A tryptophan sits beside a tyrosine on a helix of our target, a Rap1a immunity protein domain-containing protein from Kiloniella. Around this aromatic pair lie leucines, polar helix residues and an acidic loop. What should a nanobody offer such a surface?

The target sequence: MFRIFIFGFLLFTSSNSFAGQQLTNKELAQLCNSEDRWYGGLCNGYITGTVESLLEMREQGLIAEAFCFPANTQRGQYIDLIRQSFANKAETQSAFENIVLTLREKYPCE

The starting nanobody: DVQLQASGGGSVQAGGSLRLSCVASQNIFRAFIGGWYRQVPGSQRERVALIFRGLTNYAGSVEGRFTISRDNAKNSIYLQMNNLKPEDSAVYYCRAESDGSYWGQGTQVTVSS

Here is the predicted structure of the unmutated complex.
């Protein structure tokens, strides 16, 4: 008596999502506006990780300049700017795009 | 408004398992930020487990024994509690963040020696 094993990927589930959809403005705003310190840490970590990655890639010549910080710009300044930006942006826009465009508007390069 | 319904509490002997469920009344699709907290009478409510997308965070006292998960199709988060200890006895609350911050009703977990 032979049993036929149907070989199927039953993980069609979020198969559409495993490399990661970009974080949306709505999702980042929810992290940033949470009273829970772990979610707040994720908010700040996303913002700073995005900014520092862009700066490093620019320094290595991998990307063009997206924005230009004045001397002595502190991490808290751009975090606060991004935390204030959500009300003026579409909820479905990527959080990454919002960060870049907001920083470019505030800190243009010559 | 979002309403949360927590269930799955009960009594179990030490070493046993329970699974808590928390169902949201609205589709908090993709943006569901969730967590489980617990409270013993006379103490502040303490964080047990949090989830955001695939990222999880656990209190040290439950790490390795408890697992938080999410099912977006059912608007639900779960807490699988294995190897339960008497000190896990508490009222457990779920929390969700969407358009605001919402708490479920408590569900009692009692672990006997």
């Amino acid at each position: 008596m032979f049993r036929i094993f149907i070989f199927g990927f039953l993980l069609f589930t979020s198969s559409n999502s495993f490399a990661g959809q970009q974080l949306t403005n709505k999702e980042l705003a929810q992290l940033c506006n949470s009273e829970d310190r772990w979610y707040g840490g994720l908010c700040n970590g996303y913002i700073t990780g995005t900014v520092e990655s862009l700066l490093e890639m620019r320094e290595q010549g991998l990307i063009a300049e997206a924005f230009c910080f004045p001397a002595n710009t502190q991490r808290g300044q751009y975090i606060d700017l991004i935390r204030q930006s959500f009300a003026n942006k579409a909820e479905t826009q990527s959080a990454f795009e919002n960060i870049v465009l907001t920083l470019r508007e505030k800190y243009p390069c010559e | 408004d979002v309403q949360l319904q927590a269930s799955g509490g009960g009594s179990v002997q030490a070493g046993g398992s329970l699974r808590l469920s928390c169902v949201a009344s609205q589709n908090i699709f993709r943006a569901f930020i969730g967590g489980w907290y617990r409270q013993v009478p006379g103490s502040q409510r303490e964080r047990v487990a949090l989830i955001f997308r695939g990222l999880t965070n656990y209190a040290g006292s439950v790490e390795g024994r408890f697992t938080i998960s999410r099912d977006n199709a059912k608007n639900s988060i779960y807490l699988q509690m294995n190897n339960l200890k008497p000190e896990d006895s508490a009222v457990y609350y779920c929390r969700a963040e969407s358009d605001g911050s919402y708490w479920g009703q408590g569900t009692q977990v009692t672990v006997s020696s």

Every structure and binding outcome here is computed, and none is measured. Residues are numbered sequentially along each chain, without an antibody numbering scheme. All mutations are in the binder, and each variant is built on and compared with the incumbent, the best design so far.

## Position 33

The binder's Ile33, in CDR1, rests against target Gln30 and Tyr39. Is I33L a neutral change for predicted binding?

No, it is predicted to be beneficial, and this variant becomes the incumbent. Leu33 keeps those neighbours and also reaches target Leu31. Elsewhere, binder Arg53 gains a hydrogen bond to the backbone of target Gln22, while binder Phe52 loses touch with Tyr39. Leucine branches farther from the backbone than isoleucine, which may fit this patch better.

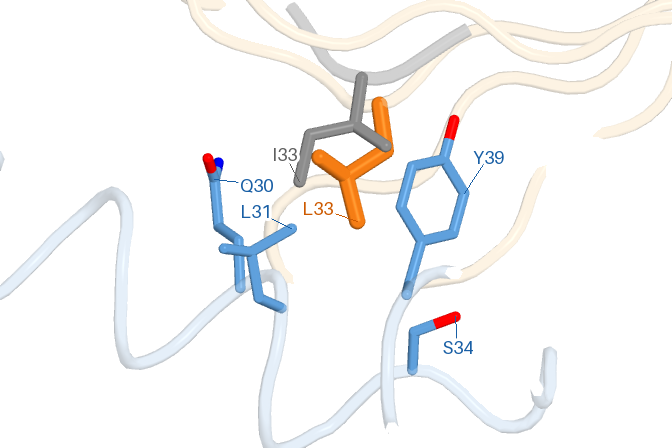
I33L near target Gln30, Leu31, Ser34 and Tyr39, with the old side chain gray, the new one orange and target residues blue. In every panel, a dashed line is a polar contact in that particular model; the discussion ignores those that don't recur across predictions.

## Position 31

Ala31, in CDR1, hydrogen-bonds through its backbone to target Gln30. Is A31S predicted to improve on the incumbent?

No, the two are roughly equal, so we keep alanine. Serine makes the same backbone bond, and its hydroxyl apparently adds nothing useful.

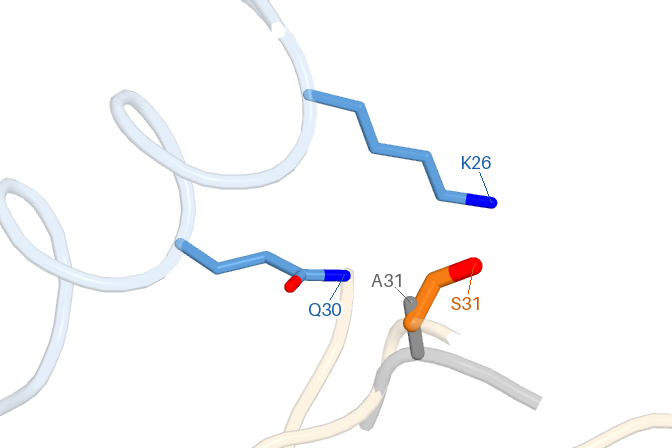
A31S beside target Lys26 and Gln30.

## Positions 31, 32 and 97

Now take A31L, F32H and E97N together. Ala31 has its backbone bond to target Gln30, neighbouring Phe32 has no steady contact, and Glu97, in CDR3, hydrogen-bonds to target Ser34. Would you expect affinity to rise, fall or hold?

It is predicted to fall, and the incumbent stays. The new leucine only grazes target Lys26 and Gln30, His32 brushes Gln30, and Asn97 finds no lasting partner. Binder Arg95 gains a salt bridge to target Glu35, while binder Arg47 loses its bridge to target Asp36. The lost hydrogen bonds may explain the decline, but we cannot single out a mutation.

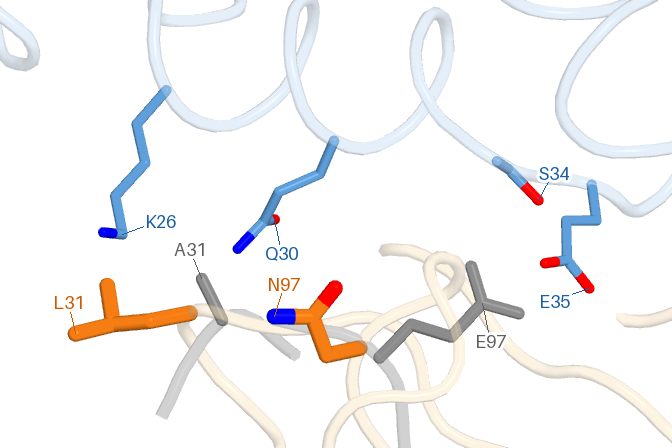
A31L and E97N with target Lys26, Gln30, Ser34 and Glu35.

## Position 98

Ser98, in CDR3, makes only glancing contact with target Gln30. Is S98E neutral as far as predicted binding goes?

Yes, neutral, and it is not carried forward. Glu98 does form a salt bridge with target Lys26, but an exposed ion pair often barely repays the cost of displacing water, which may be the case here.

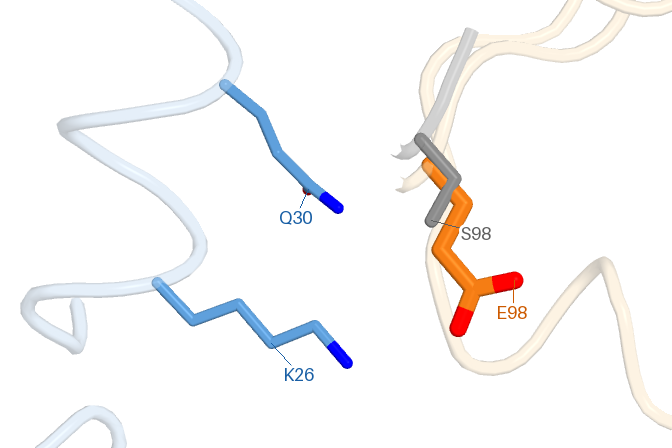
S98E near target Lys26 and Gln30.

## Positions 34, 50 and 55

Gly34, in CDR1, makes a backbone hydrogen bond to target Tyr39. In CDR2, Leu50 lies against target Trp38 and Tyr39, and Leu55 against Trp38. Does combining G34A, L50F and L55I improve on the incumbent?

No, it is predicted to be a large step backward. The variant has no reliable docked position, so there are no new contacts to read. Reshaping so much of the surface facing the aromatic pair may spoil the fit.

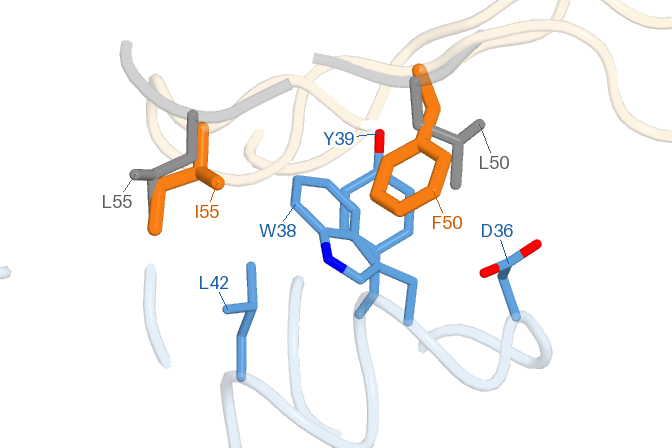
L50F and L55I laid onto the earlier design's pose, by target Asp36, Trp38, Tyr39 and Leu42.

## Positions 55, 57 and 97

The CDR2 residues Leu55 and Asn57 both lean on target Trp38, and Glu97 hydrogen-bonds to target Ser34. How would you class L55Y, N57I and E97H together: affinity-enhancing, affinity-reducing or neutral?

Strongly affinity-reducing, by prediction, and we discard the variant. No convincing complex emerges. Disturbing the tryptophan's neighbours and the Ser34 bond at once may be too much, though each mutation's share is unknown.

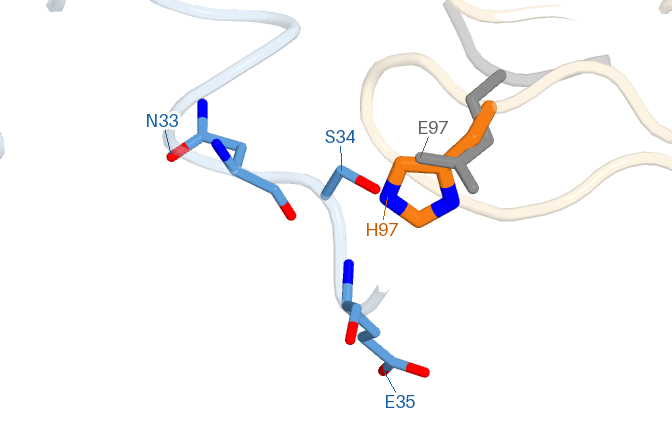
E97H laid onto the earlier design's pose, by target Asn33, Ser34 and Glu35.

## Positions 51, 54 and 98

In CDR2, Ile51 bonds through its backbone to target Tyr39, and Gly54 has no steady contact. Ser98 skims target Gln30. Are I51K, G54D and S98Q, taken together, neutral?

No, they are predicted to be beneficial, and all three enter the incumbent. Lys51 keeps the backbone bond, Asp54 stays clear of the target, and Gln98 lightly meets target Lys26 and Gln30. Binder Arg95 gains a salt bridge to target Glu35. The mutated residues' own contacts do not explain the gain, which may be indirect.

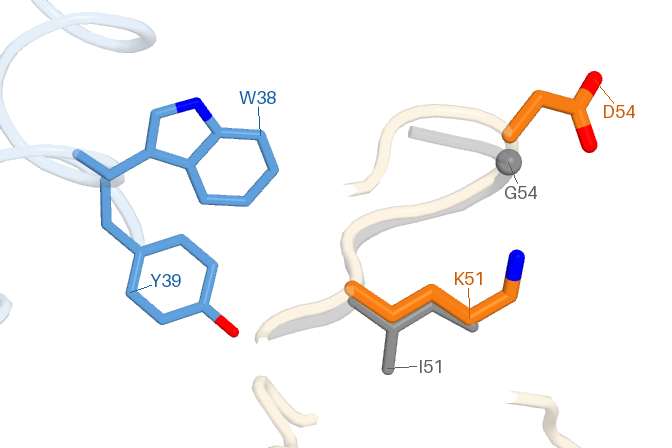
I51K and G54D with target Trp38 and Tyr39.

## Position 33 again

Leu33 sits against target Gln30, Leu31 and Tyr39. Is the polar substitution L33Q predicted to be an improvement?

No, it is roughly equal, and leucine stays. Gln33 touches the same residues and adds a hydrogen bond to the backbone of Gln30. Binder Asp99 gains a salt bridge to target Lys26, while Glu97 no longer packs against target Ser34. Since glutamine also branches away from the backbone, shape may matter more here than hydrophobicity.

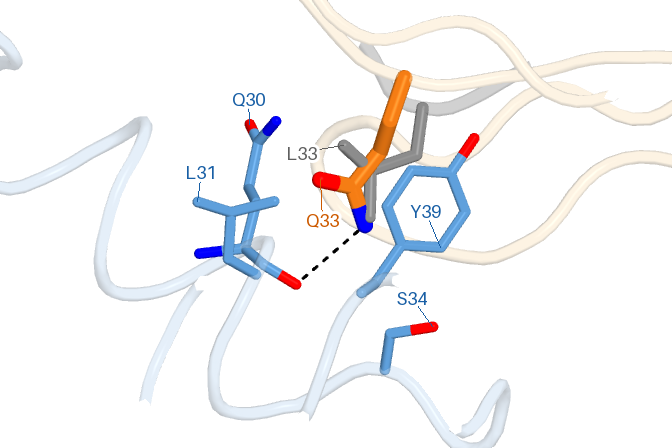
L33Q among target Gln30, Leu31, Ser34 and Tyr39.

## Position 57

Asn57 lies against target Trp38. Would you call N57P affinity-enhancing, affinity-reducing or neutral?

It is predicted to reduce affinity sharply, and we keep asparagine. Proline still touches Trp38, but binder Phe52 loses its contact with target Trp38 and Leu42. Proline restricts the backbone and lacks an amide hydrogen, so it probably distorts CDR2.

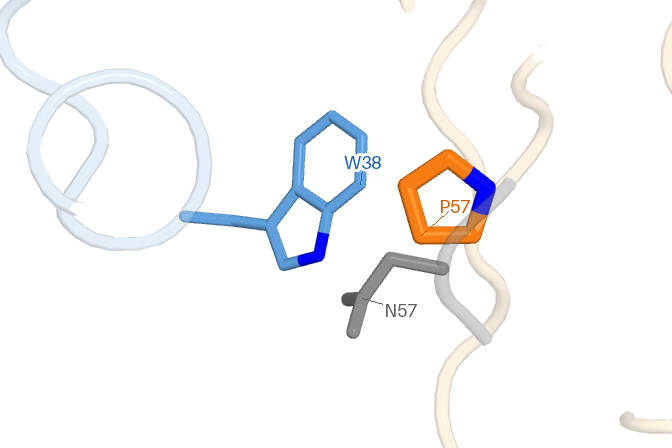
N57P beside target Trp38.

## Position 50

In the present incumbent, Leu50 meets target Asp36, Trp38 and Tyr39. Is L50Y a neutral change?

No, it is predicted to be detrimental, and leucine remains. Tyrosine touches the same residues, but the binder's framework Tyr37 loses its hydrogen bond to Asp36, Arg95 its bridge to target Glu35, and Glu97 its packing against target Ser34. The larger ring may nudge the binder away from this acidic loop.

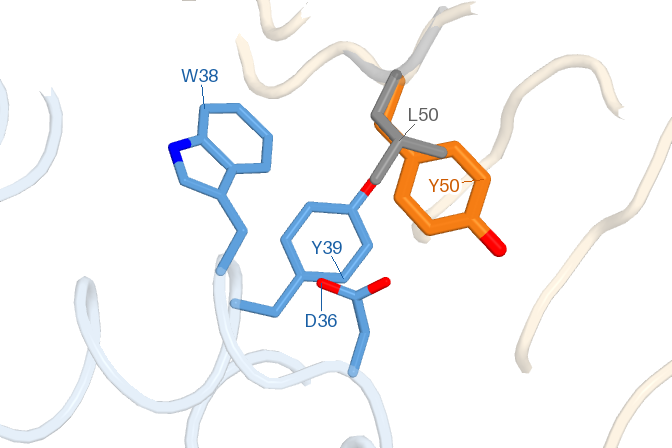
L50Y by target Asp36, Trp38 and Tyr39, with the old binder laid onto the new pose.

## Positions 33, 51 and 52

Phe52, in CDR2, nestles among target Leu23, Glu27, Leu31, Trp38 and Leu42. Leu33 touches target Gln30, Leu31 and Tyr39, and Lys51 makes its backbone bond to Tyr39. Do L33T, K51R and F52L improve on the incumbent?

No, the prediction is far worse, with no trustworthy binding pose. Leucine may underfill the largely hydrophobic pocket that phenylalanine occupies, although the other mutations could also contribute.

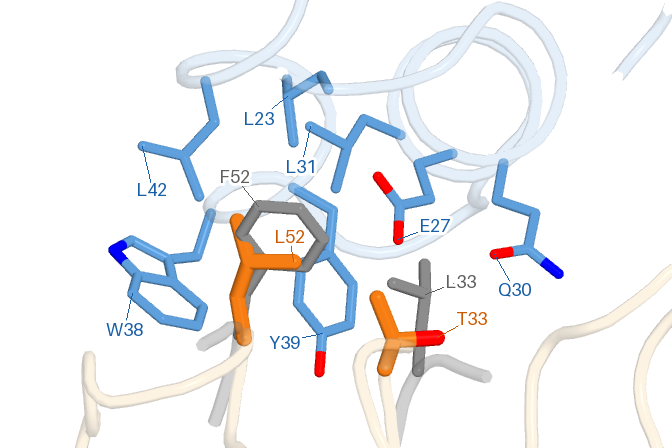
F52L and L33T with target Leu23, Glu27, Gln30, Leu31, Trp38, Tyr39 and Leu42.

## Position 57 again

Return to Asn57 and its contact with target Trp38. Should N57W raise affinity, lower it or leave it alone?

Predicted affinity is about unchanged, so asparagine stays. The new tryptophan rests on Trp38 and finds no further partner. There is apparently room for bulk here, which suggests that proline's trouble lies in the backbone.

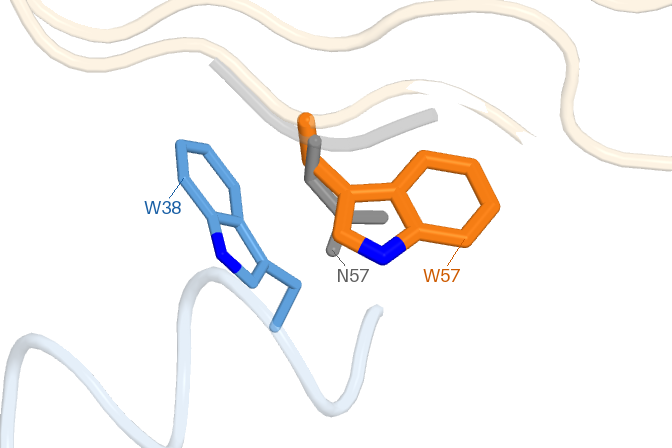
N57W beside target Trp38.

## Positions 33, 51 and 52 again

Consider L33E, K51I and F52W. They replace the leucine touching target Gln30, Leu31 and Tyr39, the lysine whose backbone bonds to Tyr39, and the phenylalanine in the pocket beside target Trp38. Is this combination neutral?

No, it is predicted to be severely detrimental, and the incumbent stands. The binder cannot be placed with confidence. Tryptophan may overfill the pocket, or glutamate may resist burial against target Leu31, and we cannot separate these possibilities.

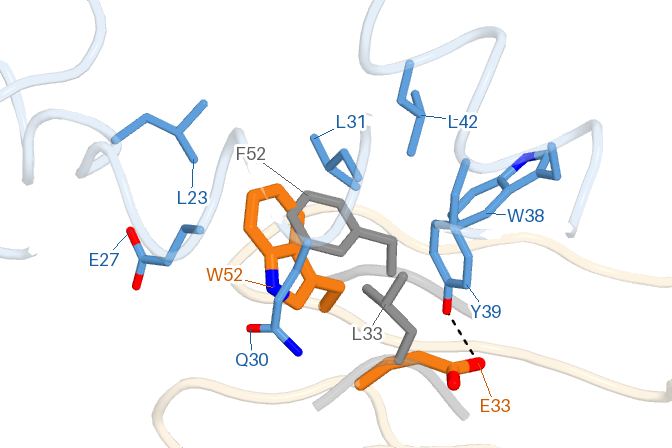
F52W and L33E with target Leu23, Glu27, Gln30, Leu31, Trp38, Tyr39 and Leu42.

## Positions 50, 57 and 97

Leu50 touches target Asp36, Trp38 and Tyr39, Asn57 touches Trp38, and Glu97 both packs against and hydrogen-bonds to target Ser34. Would L50Y, N57V and E97W make a better binder than the incumbent?

No, they are predicted to make a much poorer one, with no dependable pose. L50Y is already unfavorable alone, and a bulky tryptophan in place of the Ser34 partner may compound the damage.

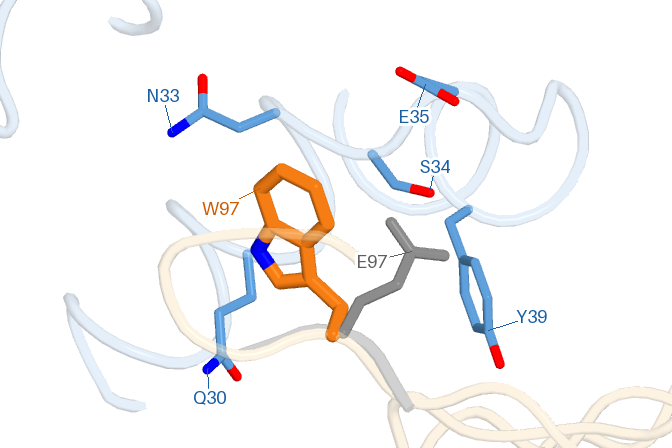
E97W laid onto the earlier design's pose, by target Gln30, Asn33, Ser34, Glu35 and Tyr39.

## Positions 31, 51 and 98

Ala31 and Lys51 make backbone bonds to target Gln30 and Tyr39 respectively, while Gln98 grazes target Lys26 and Gln30. Where do A31S, K51I and Q98D belong: enhancing, reducing or neutral?

They are predicted to be neutral, and none is kept. Both backbone bonds survive, and Asp98 gains a salt bridge to Lys26 and a hydrogen bond to Gln30. However, the Tyr37 bond, Arg95 bridge and Glu97 packing at the target's acidic loop disappear. Gains and losses may cancel, and lysine does not look essential at binder position 51.

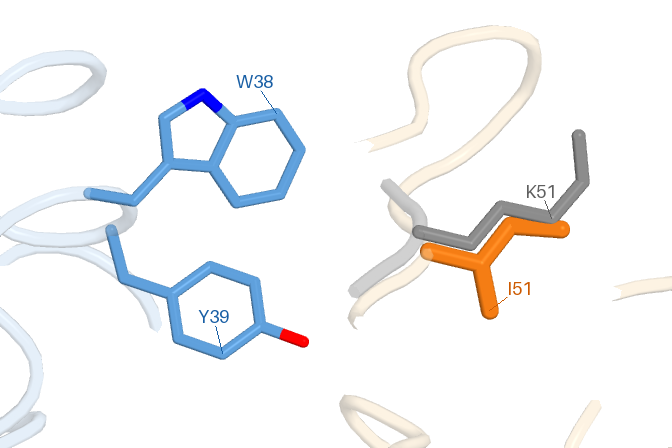
K51I near target Trp38 and Tyr39.

## Positions 29, 30 and 34

In the incumbent's CDR1, Phe29 and Arg30 have no steady target contact, and Gly34 has its backbone bond to target Tyr39. Is the set F29G, R30S and G34N neutral?

No, it is predicted to be beneficial, and it gives us a new incumbent. Asn34 keeps the bond and also packs against Tyr39. Gly29 brushes target Lys26, and Ser30 brushes target Lys26, Gln30 and Glu91. Binder Phe32 now lies against Gln30 and Tyr39, Leu33 gives up its packing, and Glu97 gains a hydrogen bond to the backbone of target Glu35. CDR1 seems to settle into a better arrangement, though no single mutation can take the credit.

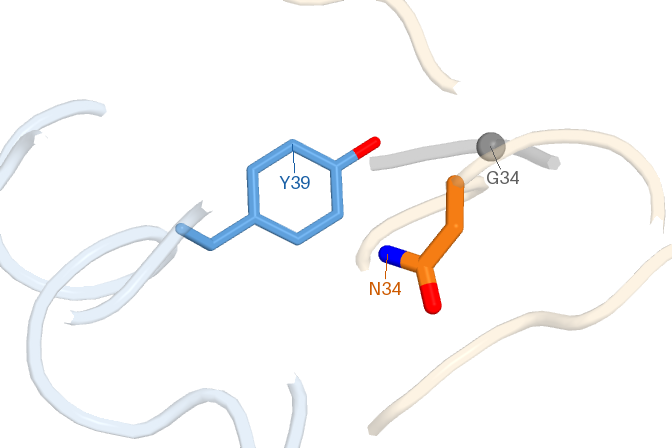
G34N beside target Tyr39.

## Positions 32, 53 and 97

Phe32 rests on target Gln30 and Tyr39. Arg53, in CDR2, bonds to the backbone of target Gln21 and Gln22, leans on target Leu23 and forms a salt bridge with target Glu27. Glu97 holds target Ser34 and the backbone of Glu35, despite the latter's like charge. Do F32Y, R53L and E97D improve on the incumbent?

No, they are predicted to be a large step backward, and we drop them. Tyr32 scarcely reaches Gln30, Leu53 only skims Leu23 and Glu27, and Asp97 just grazes Ser34. Leu33 regains its packing while Asn34 loses its own. Leucine cannot replace arginine's polar bonds and aspartate may be too short, so several losses probably add up.

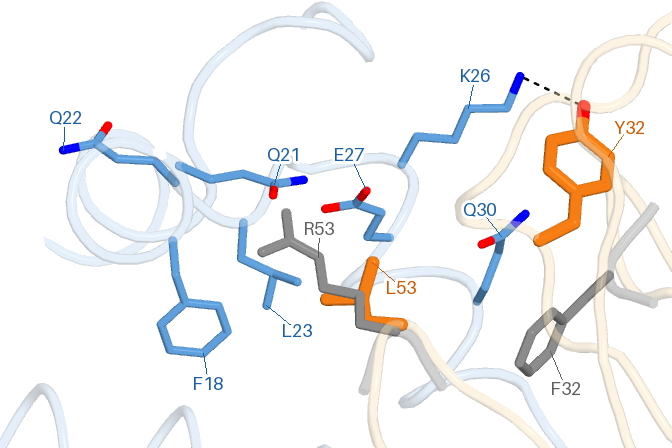
R53L and F32Y with target Gln21, Gln22, Leu23, Lys26, Glu27 and Gln30.

## What this target wants

The best design carries F29G, R30S, I33L, G34N, I51K, G54D and S98Q. It is predicted to bind far better than the starting nanobody, with a confidently modelled interface.

Its sequence: DVQLQASGGGSVQAGGSLRLSCVASQNIGSAFLNGWYRQVPGSQRERVALKFRDLTNYAGSVEGRFTISRDNAKNSIYLQMNNLKPEDSAVYYCRAEQDGSYWGQGTQVTVSS

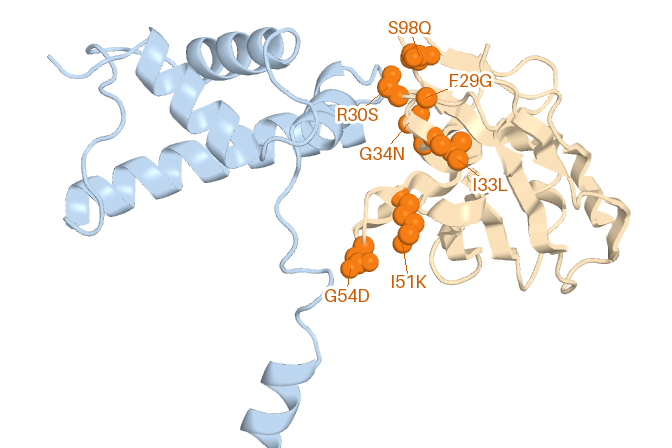
The final complex, with the target pale blue, the binder pale orange and side chains that differ from the start as orange spheres.

The predictions favor a close fit around target Trp38 and Tyr39. CDR2 supplies much of it, with Phe52 in the leucine-lined pocket, Leu50 against both rings, and Leu55 and Asn57 against Trp38. In CDR1, Phe32 and Asn34 cover Tyr39, which also bonds to the backbone at binder positions 34 and 51. Binder position 33 does better with leucine than isoleucine and accepts glutamine, although its packing disappears once CDR1 is remodelled.

Around this core, the predictions favor polar partners: binder Arg53 for target Glu27 and the nearby backbone, Tyr37 for target Asp36, Arg95 for target Glu35, and Glu97 for target Ser34. Extra salt bridges to target Lys26 bring no predicted gain.

The clearest things to avoid are proline at binder position 57 and tyrosine at 50, each unfavorable on its own. Every variant that replaces Phe52, Arg53, Leu55 or Glu97 also fares worse, but always alongside other mutations, so keeping those residues is a sensible precaution whose individual value remains untested.